Client: What surface of the target does this minibinder cover?

Consultant: It lies along an exposed strand of a ribosomal protein L7/L12 C-terminal domain-containing protein, covering the neighboring sheet and part of a helix. The binder's first strand pairs with that target strand, and its second helix rests across the sheet. Every structure and outcome here is computed, and none has been confirmed by experiment.

Client: Here is the target sequence: MPLYEVETTSHIMIACVDDEASARGFASANYPSEEVLRVSHRPRDAWVISKNLLGLKGTLDPCATARDCLAKAQGDKLHAVRLYMQQTGCDLDGARKAIESNMATGW

And the 79-residue starting binder: SNITIEISFLKTPTQERAFPIFLRRALELKKRVGDKIKSIRIIPKKNFSLIAVTVPRRIAYDMADVLAEYFWEALREGQ

The predicted pose of the binder on its target:
Amino acid sequence: MPLYEVETTSHIMIACVDDEASARGFASANYPSEEVLRVSHRPRDAWVISKNLLGLKGTLDPCATARDCLAKAQGDKLHAVRLYMQQTGCDLDGARKAIESNMATGW
Amino acid sequence: SNITIEISFLKTPTQERAFPIFLRRALELKKRVGDKIKSIRIIPKKNFSLIAVTVPRRIAYDMADVLAEYFWEALREGQ
């Protein structure tokens, strides 16, 4: 079942239709005053699902996570390392490296 | 700024059965992710229905991936 995604100025419309022309027509009929900016085919095997948007761990930016832990710990390295381990589930060595790298680059 | 991602449900038996399946999962997702989804609305039209999911523009493409997967799964279950 082919899915098409049509982006207009203010909308992304997803429809199960037979071809790109049908998808464009559908979007243009619903938003005739908006410009169609792109059309994408979405084959099932090419889809990438973000764990972060599903509310799951494992897709967080490690640098952003390390900086958040440093902010919560008010710059205390040991406390930030513990928070990082709690949040990510990684071991002590991995957490220490992540925190130390972000302390050095300015958090 | 925000963008609205709209899933269209045509009036075919498969898509009519997929509609409540997709809607339930989208509402569950909103509960899980909170602020990332600003609203979910049902917009009835003459020949189809829309489920409109409004999100911040910076996550729109990632959210479209998630919602497309939910739509695909709902269509498969509605067959």

What happens with I3N in the binder's first strand and M63L in its second helix?

Consultant: Predicted affinity is about the same, so the starting design remains the parent, the best so far on which each new design builds. Binder Ile3 lies against target Ser10, His11 and Ile12, which the polar Asn3 only grazes. Binder Leu63 keeps methionine's contact with target Leu53. The paired result leaves each mutation's own effect unknown.

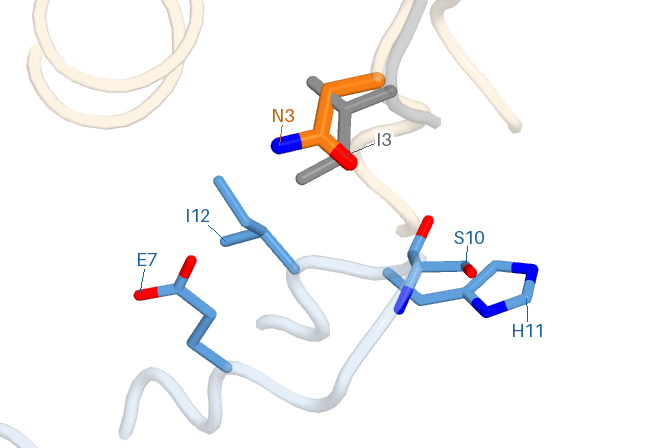
I3N beside target Glu7, Ser10, His11 and Ile12, with the old side chain gray, the new one orange and target residues blue. Here and below, any dashes link polar atoms that lie close in one sampled model; some don't hold up in repeat predictions, and the text doesn't count them.

Client: What about E6D, in the first strand?

Consultant: Predicted affinity is far higher, and this design becomes the parent. Like glutamate, binder Asp6 makes backbone hydrogen bonds with target Ile12 and Ile14 and a hydrogen bond to target Tyr31. It adds contact with target Met13, while binder Ile5 eases away from target Ile12. Aspartate carries the same charge on a shorter side chain, which probably fits better beside the paired strands.

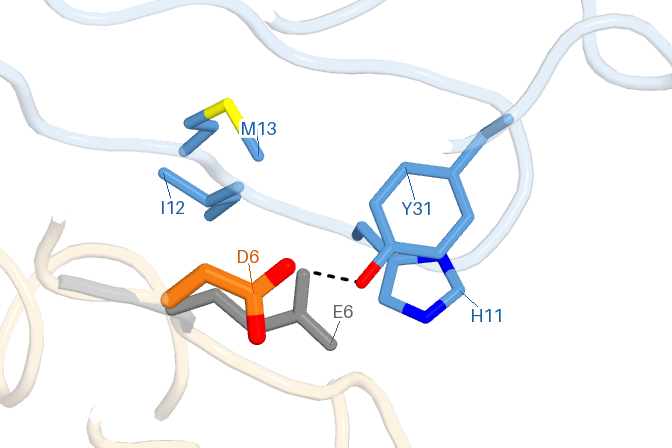
E6D with target His11, Ile12, Met13 and Tyr31.

Client: How does L50I fare in the third strand?

Consultant: It is predicted to be tolerated, without a gain, and the parent stays. Binder Leu50 skims target Met13 and Tyr31, whereas Ile50 skims target Asn30. Binder Ser8 also loses contact with target Ala15 and Phe26. Both isomers seem too peripheral to matter much.

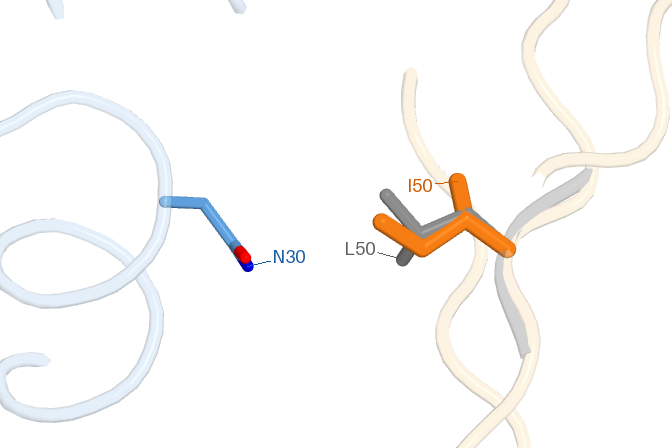
L50I near target Asn30, with the old binder overlaid on the new pose.

Client: And V66E, in the second helix?

Consultant: The modelled interface is essentially as good as before, so the mutation is not kept. In the parent, Val66 only brushes target Lys51, and Glu66 finds no lasting partner. A nearby opposite charge does not guarantee a salt bridge.

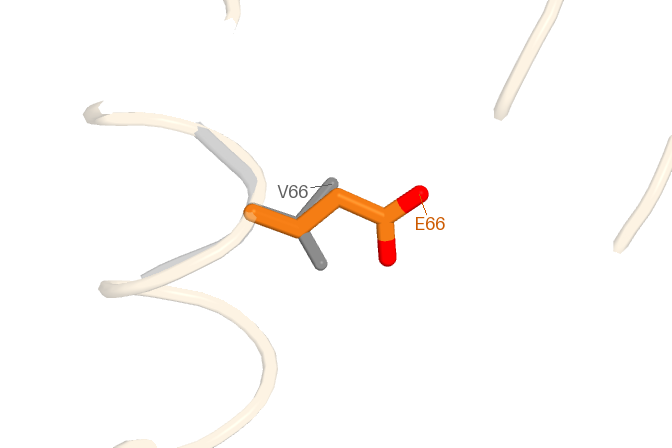
V66E with the old binder overlaid on the new pose and no target residue close enough to draw.

Client: What does the loop mutation K36V do?

Consultant: It is computed to be neutral, and the parent is unchanged. Binder Lys36 has just a glancing contact with target Leu54. Valine has no persistent contact, and the binder shifts position. The lysine apparently contributes little in this parent.

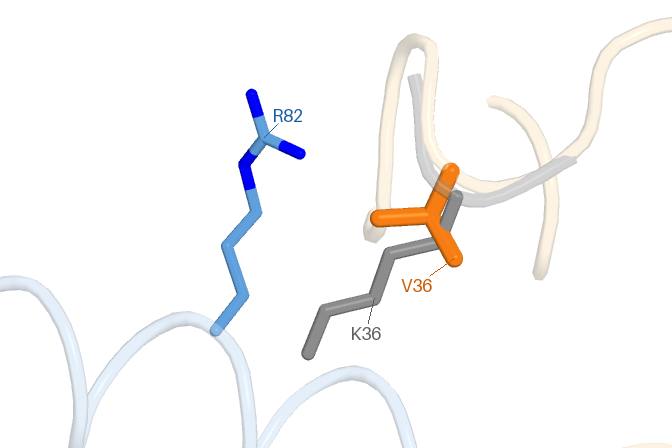
K36V and target Arg82, with the old binder overlaid on the new pose.

Client: How about A64K, in the second helix?

Consultant: Predicted affinity hardly moves, so alanine stays. Binder Lys64 preserves alanine's contact with target Ile12 and adds a salt bridge to target Glu5. It also brings its positive charge near target Arg38 and Arg42, so attraction and repulsion may cancel.

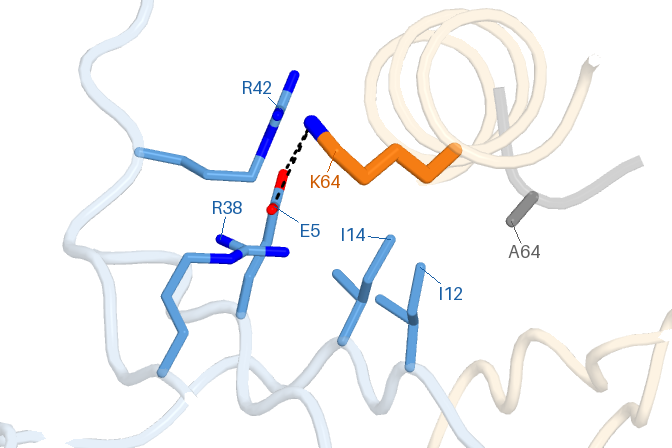
A64K among target Glu5, Ile12, Ile14, Arg38 and Arg42.

Client: What comes of I7W, in the first strand?

Consultant: It is predicted to weaken binding greatly and is dropped. Binder Ile7 sits against target Ile14, but with tryptophan the binder cannot be placed reliably, leaving no new contacts to interpret. The large ring plausibly does not fit where the strands meet.

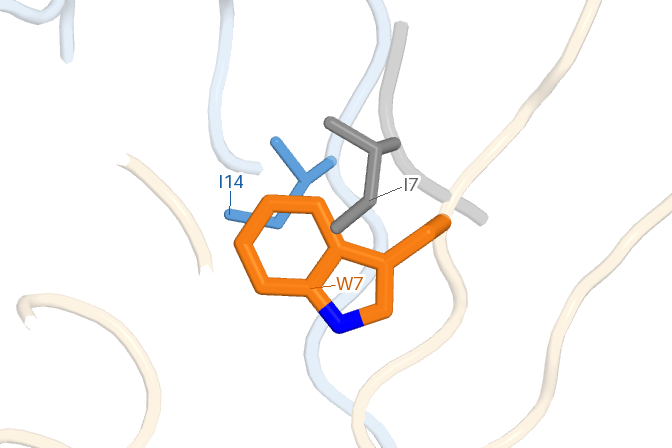
I7W next to target Ile14.

Client: And Y61H, in the second helix?

Consultant: The mutation is predicted to be tolerated, though it does not displace the parent. Binder Tyr61 hydrogen-bonds to target Glu7 and touches both that residue and target Ile12. Histidine keeps the Glu7 interactions and gives up Ile12, suggesting that a smaller polar ring is enough.

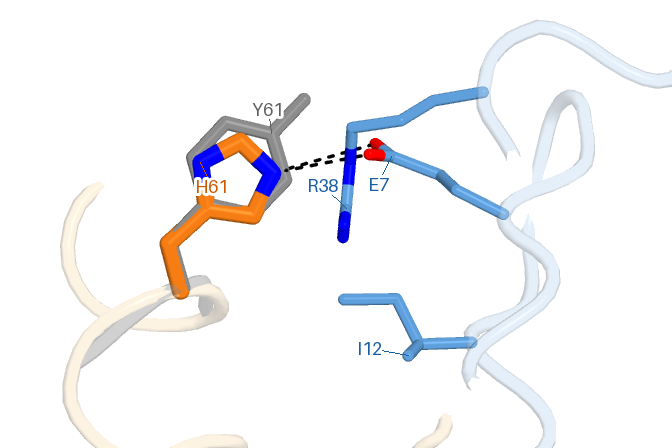
Y61H with target Glu7, Ile12 and Arg38, the old binder overlaid on the new pose.

Client: What does L10Y do in the loop after the first strand?

Consultant: Predicted affinity stays level, and leucine is retained. Binder Leu10 lightly contacts target Cys16, Val17 and Phe26, while tyrosine settles more fully against the latter two. Elsewhere, binder Trp72 reaches target Met1, but binder Gln15 loses its hydrogen bond to the backbone of target Cys16. These changes may offset each other.

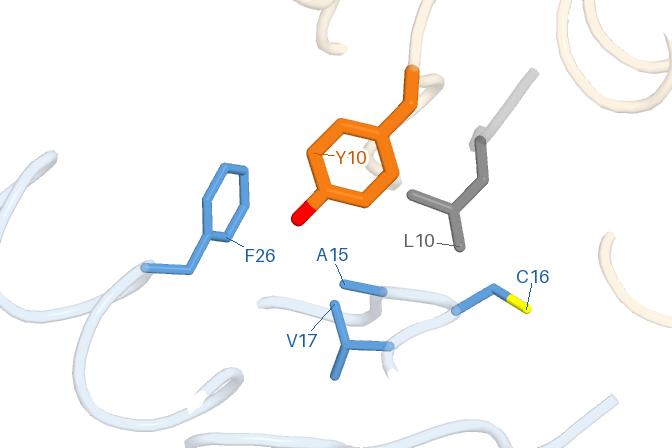
L10Y with target Ala15, Cys16, Val17 and Phe26.

Client: And L10I at the same position?

Consultant: This is computed to be neutral and is not carried forward. Binder Ile10 trades leucine's light contacts for a firmer one with target Phe26. With three side chains performing alike, this position seems permissive.

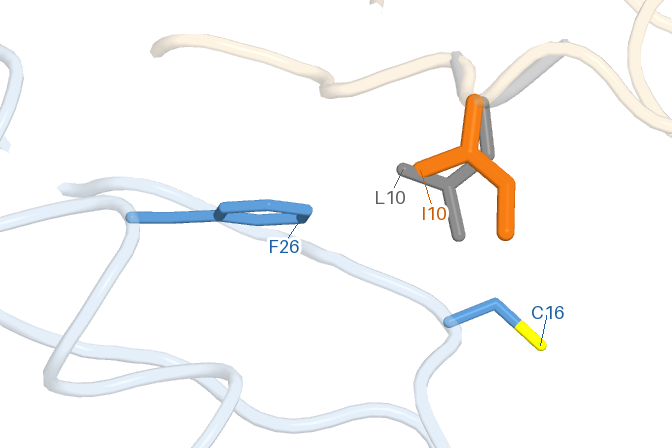
L10I near target Cys16 and Phe26, with the old binder overlaid on the new pose.

Client: How does I5M fare in the first strand?

Consultant: The modelled interface deteriorates sharply, so the parent stands. Binder Ile5 only grazes target Ile12 and Ile14. Met5 presses against Ile12, which loses its contact with binder Ala64. Binder Leu29, Arg32 and Lys36 gain contacts around target Asn52 and Leu54, so the contacts alone do not explain so large a drop. Perhaps isoleucine's branching near the backbone helps hold the strand in shape.

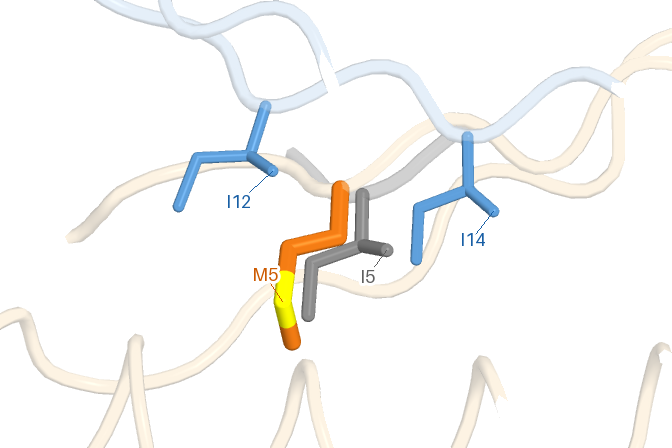
I5M beside target Ile12 and Ile14.

Client: What about I5Y?

Consultant: Predicted affinity is lower, and isoleucine stays. Binder Tyr5 also leans on target Ile12, but the binder moves. Its first helix gains contacts at target Leu54 and Gly55, while its Ile3 leaves target Ser10, His11 and Ile12. Both replacements suggest that this position needs a compact, branched side chain more than a longer reach.

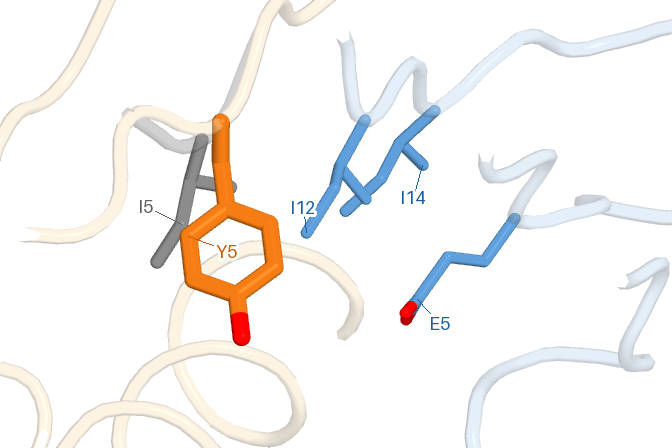
I5Y with target Glu5, Ile12 and Ile14, the old binder overlaid on the new pose.

Client: What happens with F48Y, in the loop before the third strand?

Consultant: It is predicted to strengthen binding, and it joins E6D in the new parent. Binder Phe48 rests against target Asn30, whereas Tyr48 hydrogen-bonds to it and lies against target Phe26. Binder Ser8 exchanges its contacts with target Ala15 and Phe26 for another hydrogen bond to the backbone of target Ile14. A ring bearing a hydroxyl likely suits this helix face, which offers both aromatic and polar partners.

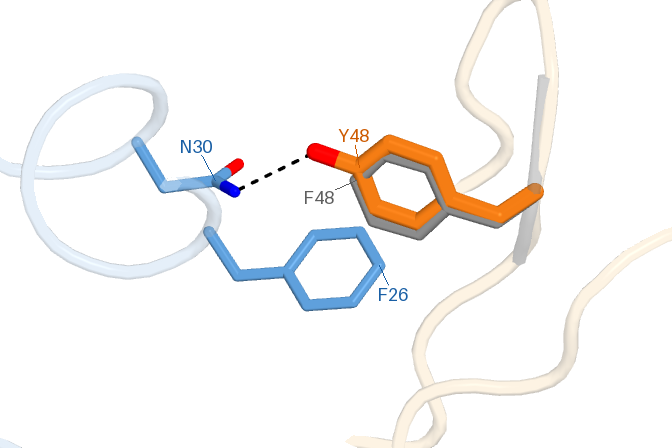
F48Y with target Phe26 and Asn30, the old binder overlaid on the new pose.

Client: How does A64R do on this parent?

Consultant: There is no appreciable change in predicted affinity, so it is left out. Binder Arg64 keeps the contact with target Ile12 and forms a salt bridge with target Glu5, but sits near target Arg42. The binder shifts, and its Ala68 loses contact with that arginine. As with lysine, the mixed charges here may cancel any benefit.

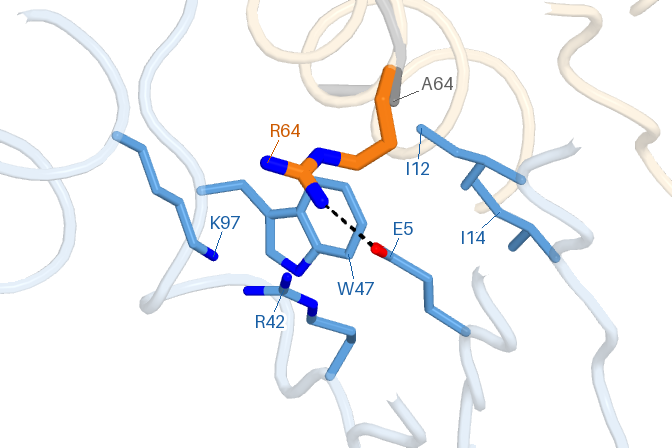
A64R with target Glu5, Ile12, Ile14, Arg42, Trp47 and Lys97, the old binder overlaid on the new pose.

Client: What about S8Y in the first strand together with Q15A in the first helix?

Consultant: The pair is computed to be unfavorable, and neither is kept. Binder Tyr8 retains the backbone pairing with target Ile14 but lacks serine's extra hydrogen bond. It contacts target Met13, Ala15, Phe26 and Asn30 and hydrogen-bonds to target Tyr31. Binder Ala15 loses glutamine's bond to the backbone of target Cys16. The pose changes, and binder Asp6 and Leu50 part from target Met13. Crowding by the ring, the missing glutamine or both could be responsible.

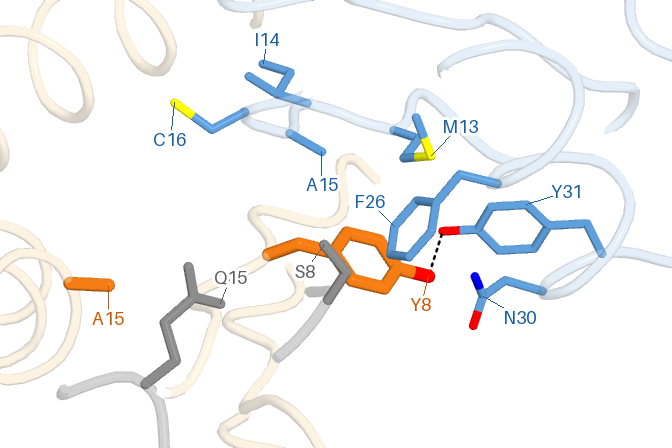
S8Y and Q15A with target Met13, Ile14, Ala15, Cys16, Phe26, Asn30 and Tyr31.

Client: And I3N on its own?

Consultant: It is predicted to be damaging, so the parent holds. Binder Ile3 covers target Ser10, His11 and Ile12, while Asn3 keeps only Ser10 and the binder moves. Lost nonpolar contact may be the cost. The same mutation is neutral alongside M63L in the starting design, so its effect appears to depend on the surrounding sequence.

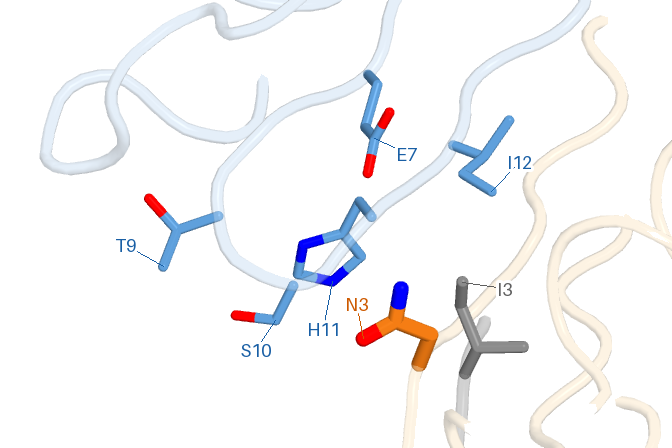
I3N with target Glu7, Thr9, Ser10, His11 and Ile12.

Client: What about S8I in the first strand together with M63F in the second helix?

Consultant: The modelled interface improves, and both mutations are carried forward. Binder Ile8 keeps the backbone pairing with target Ile14 and replaces serine's extra hydrogen bond with nonpolar contacts to target Ala15 and Phe26. Neither methionine nor phenylalanine at binder position 63 steadily touches the target here. The binder shifts, separating its Leu50 from target Met13 and its Leu75 from target Met1. Ile8 offers the more visible explanation, but Phe63 could act through the binder's own fold, and neither can be credited alone.

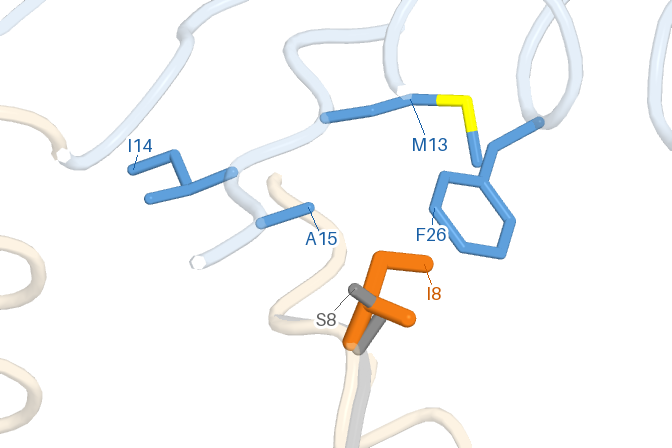
S8I with target Met13, Ile14, Ala15 and Phe26.

Client: Which design ranks highest overall?

Consultant: The one combining E6D, S8I, F48Y and M63F. Its predicted affinity is far higher than the starting design's, and its interface is modelled with confidence. Its sequence is: SNITIDIIFLKTPTQERAFPIFLRRALELKKRVGDKIKSIRIIPKKNYSLIAVTVPRRIAYDFADVLAEYFWEALREGQ

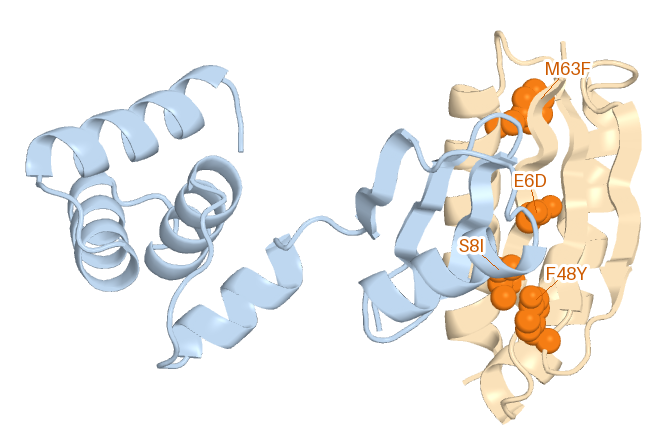
The whole final complex, with the target pale blue, the binder pale orange and the side chains that differ from the start as orange spheres.

Client: So what does this target want from a binder?

Consultant: The predictions favor a strand whose backbone at positions 4, 6 and 8 pairs with target Ser10, Ile12 and Ile14. They favor compact, branched, nonpolar isoleucine at binder positions 5 and 7 and, depending on context, 3. At position 6 they prefer a short aspartate facing target Met13 and Tyr31. Binder Tyr48 supplies a ring and a hydroxyl for target Phe26 and Asn30, and binder Ile8, favored together with Phe63, covers target Ala15 and Phe26.

In the binder's second helix, a polar ring at position 61 meets target Glu7. Binder Asp65 pairs with target Arg42, and binder Phe71, Trp72 and Leu75 cover the nonpolar patch around target Leu3 and Cys16, though no mutation probes those contacts. The substitutions at binder positions 10, 36, 50 and 66 bring no predicted gain, nor does positive charge at 64. Above all, the predictions favor keeping long or bulky side chains out of positions 5 and 7, where the strands meet.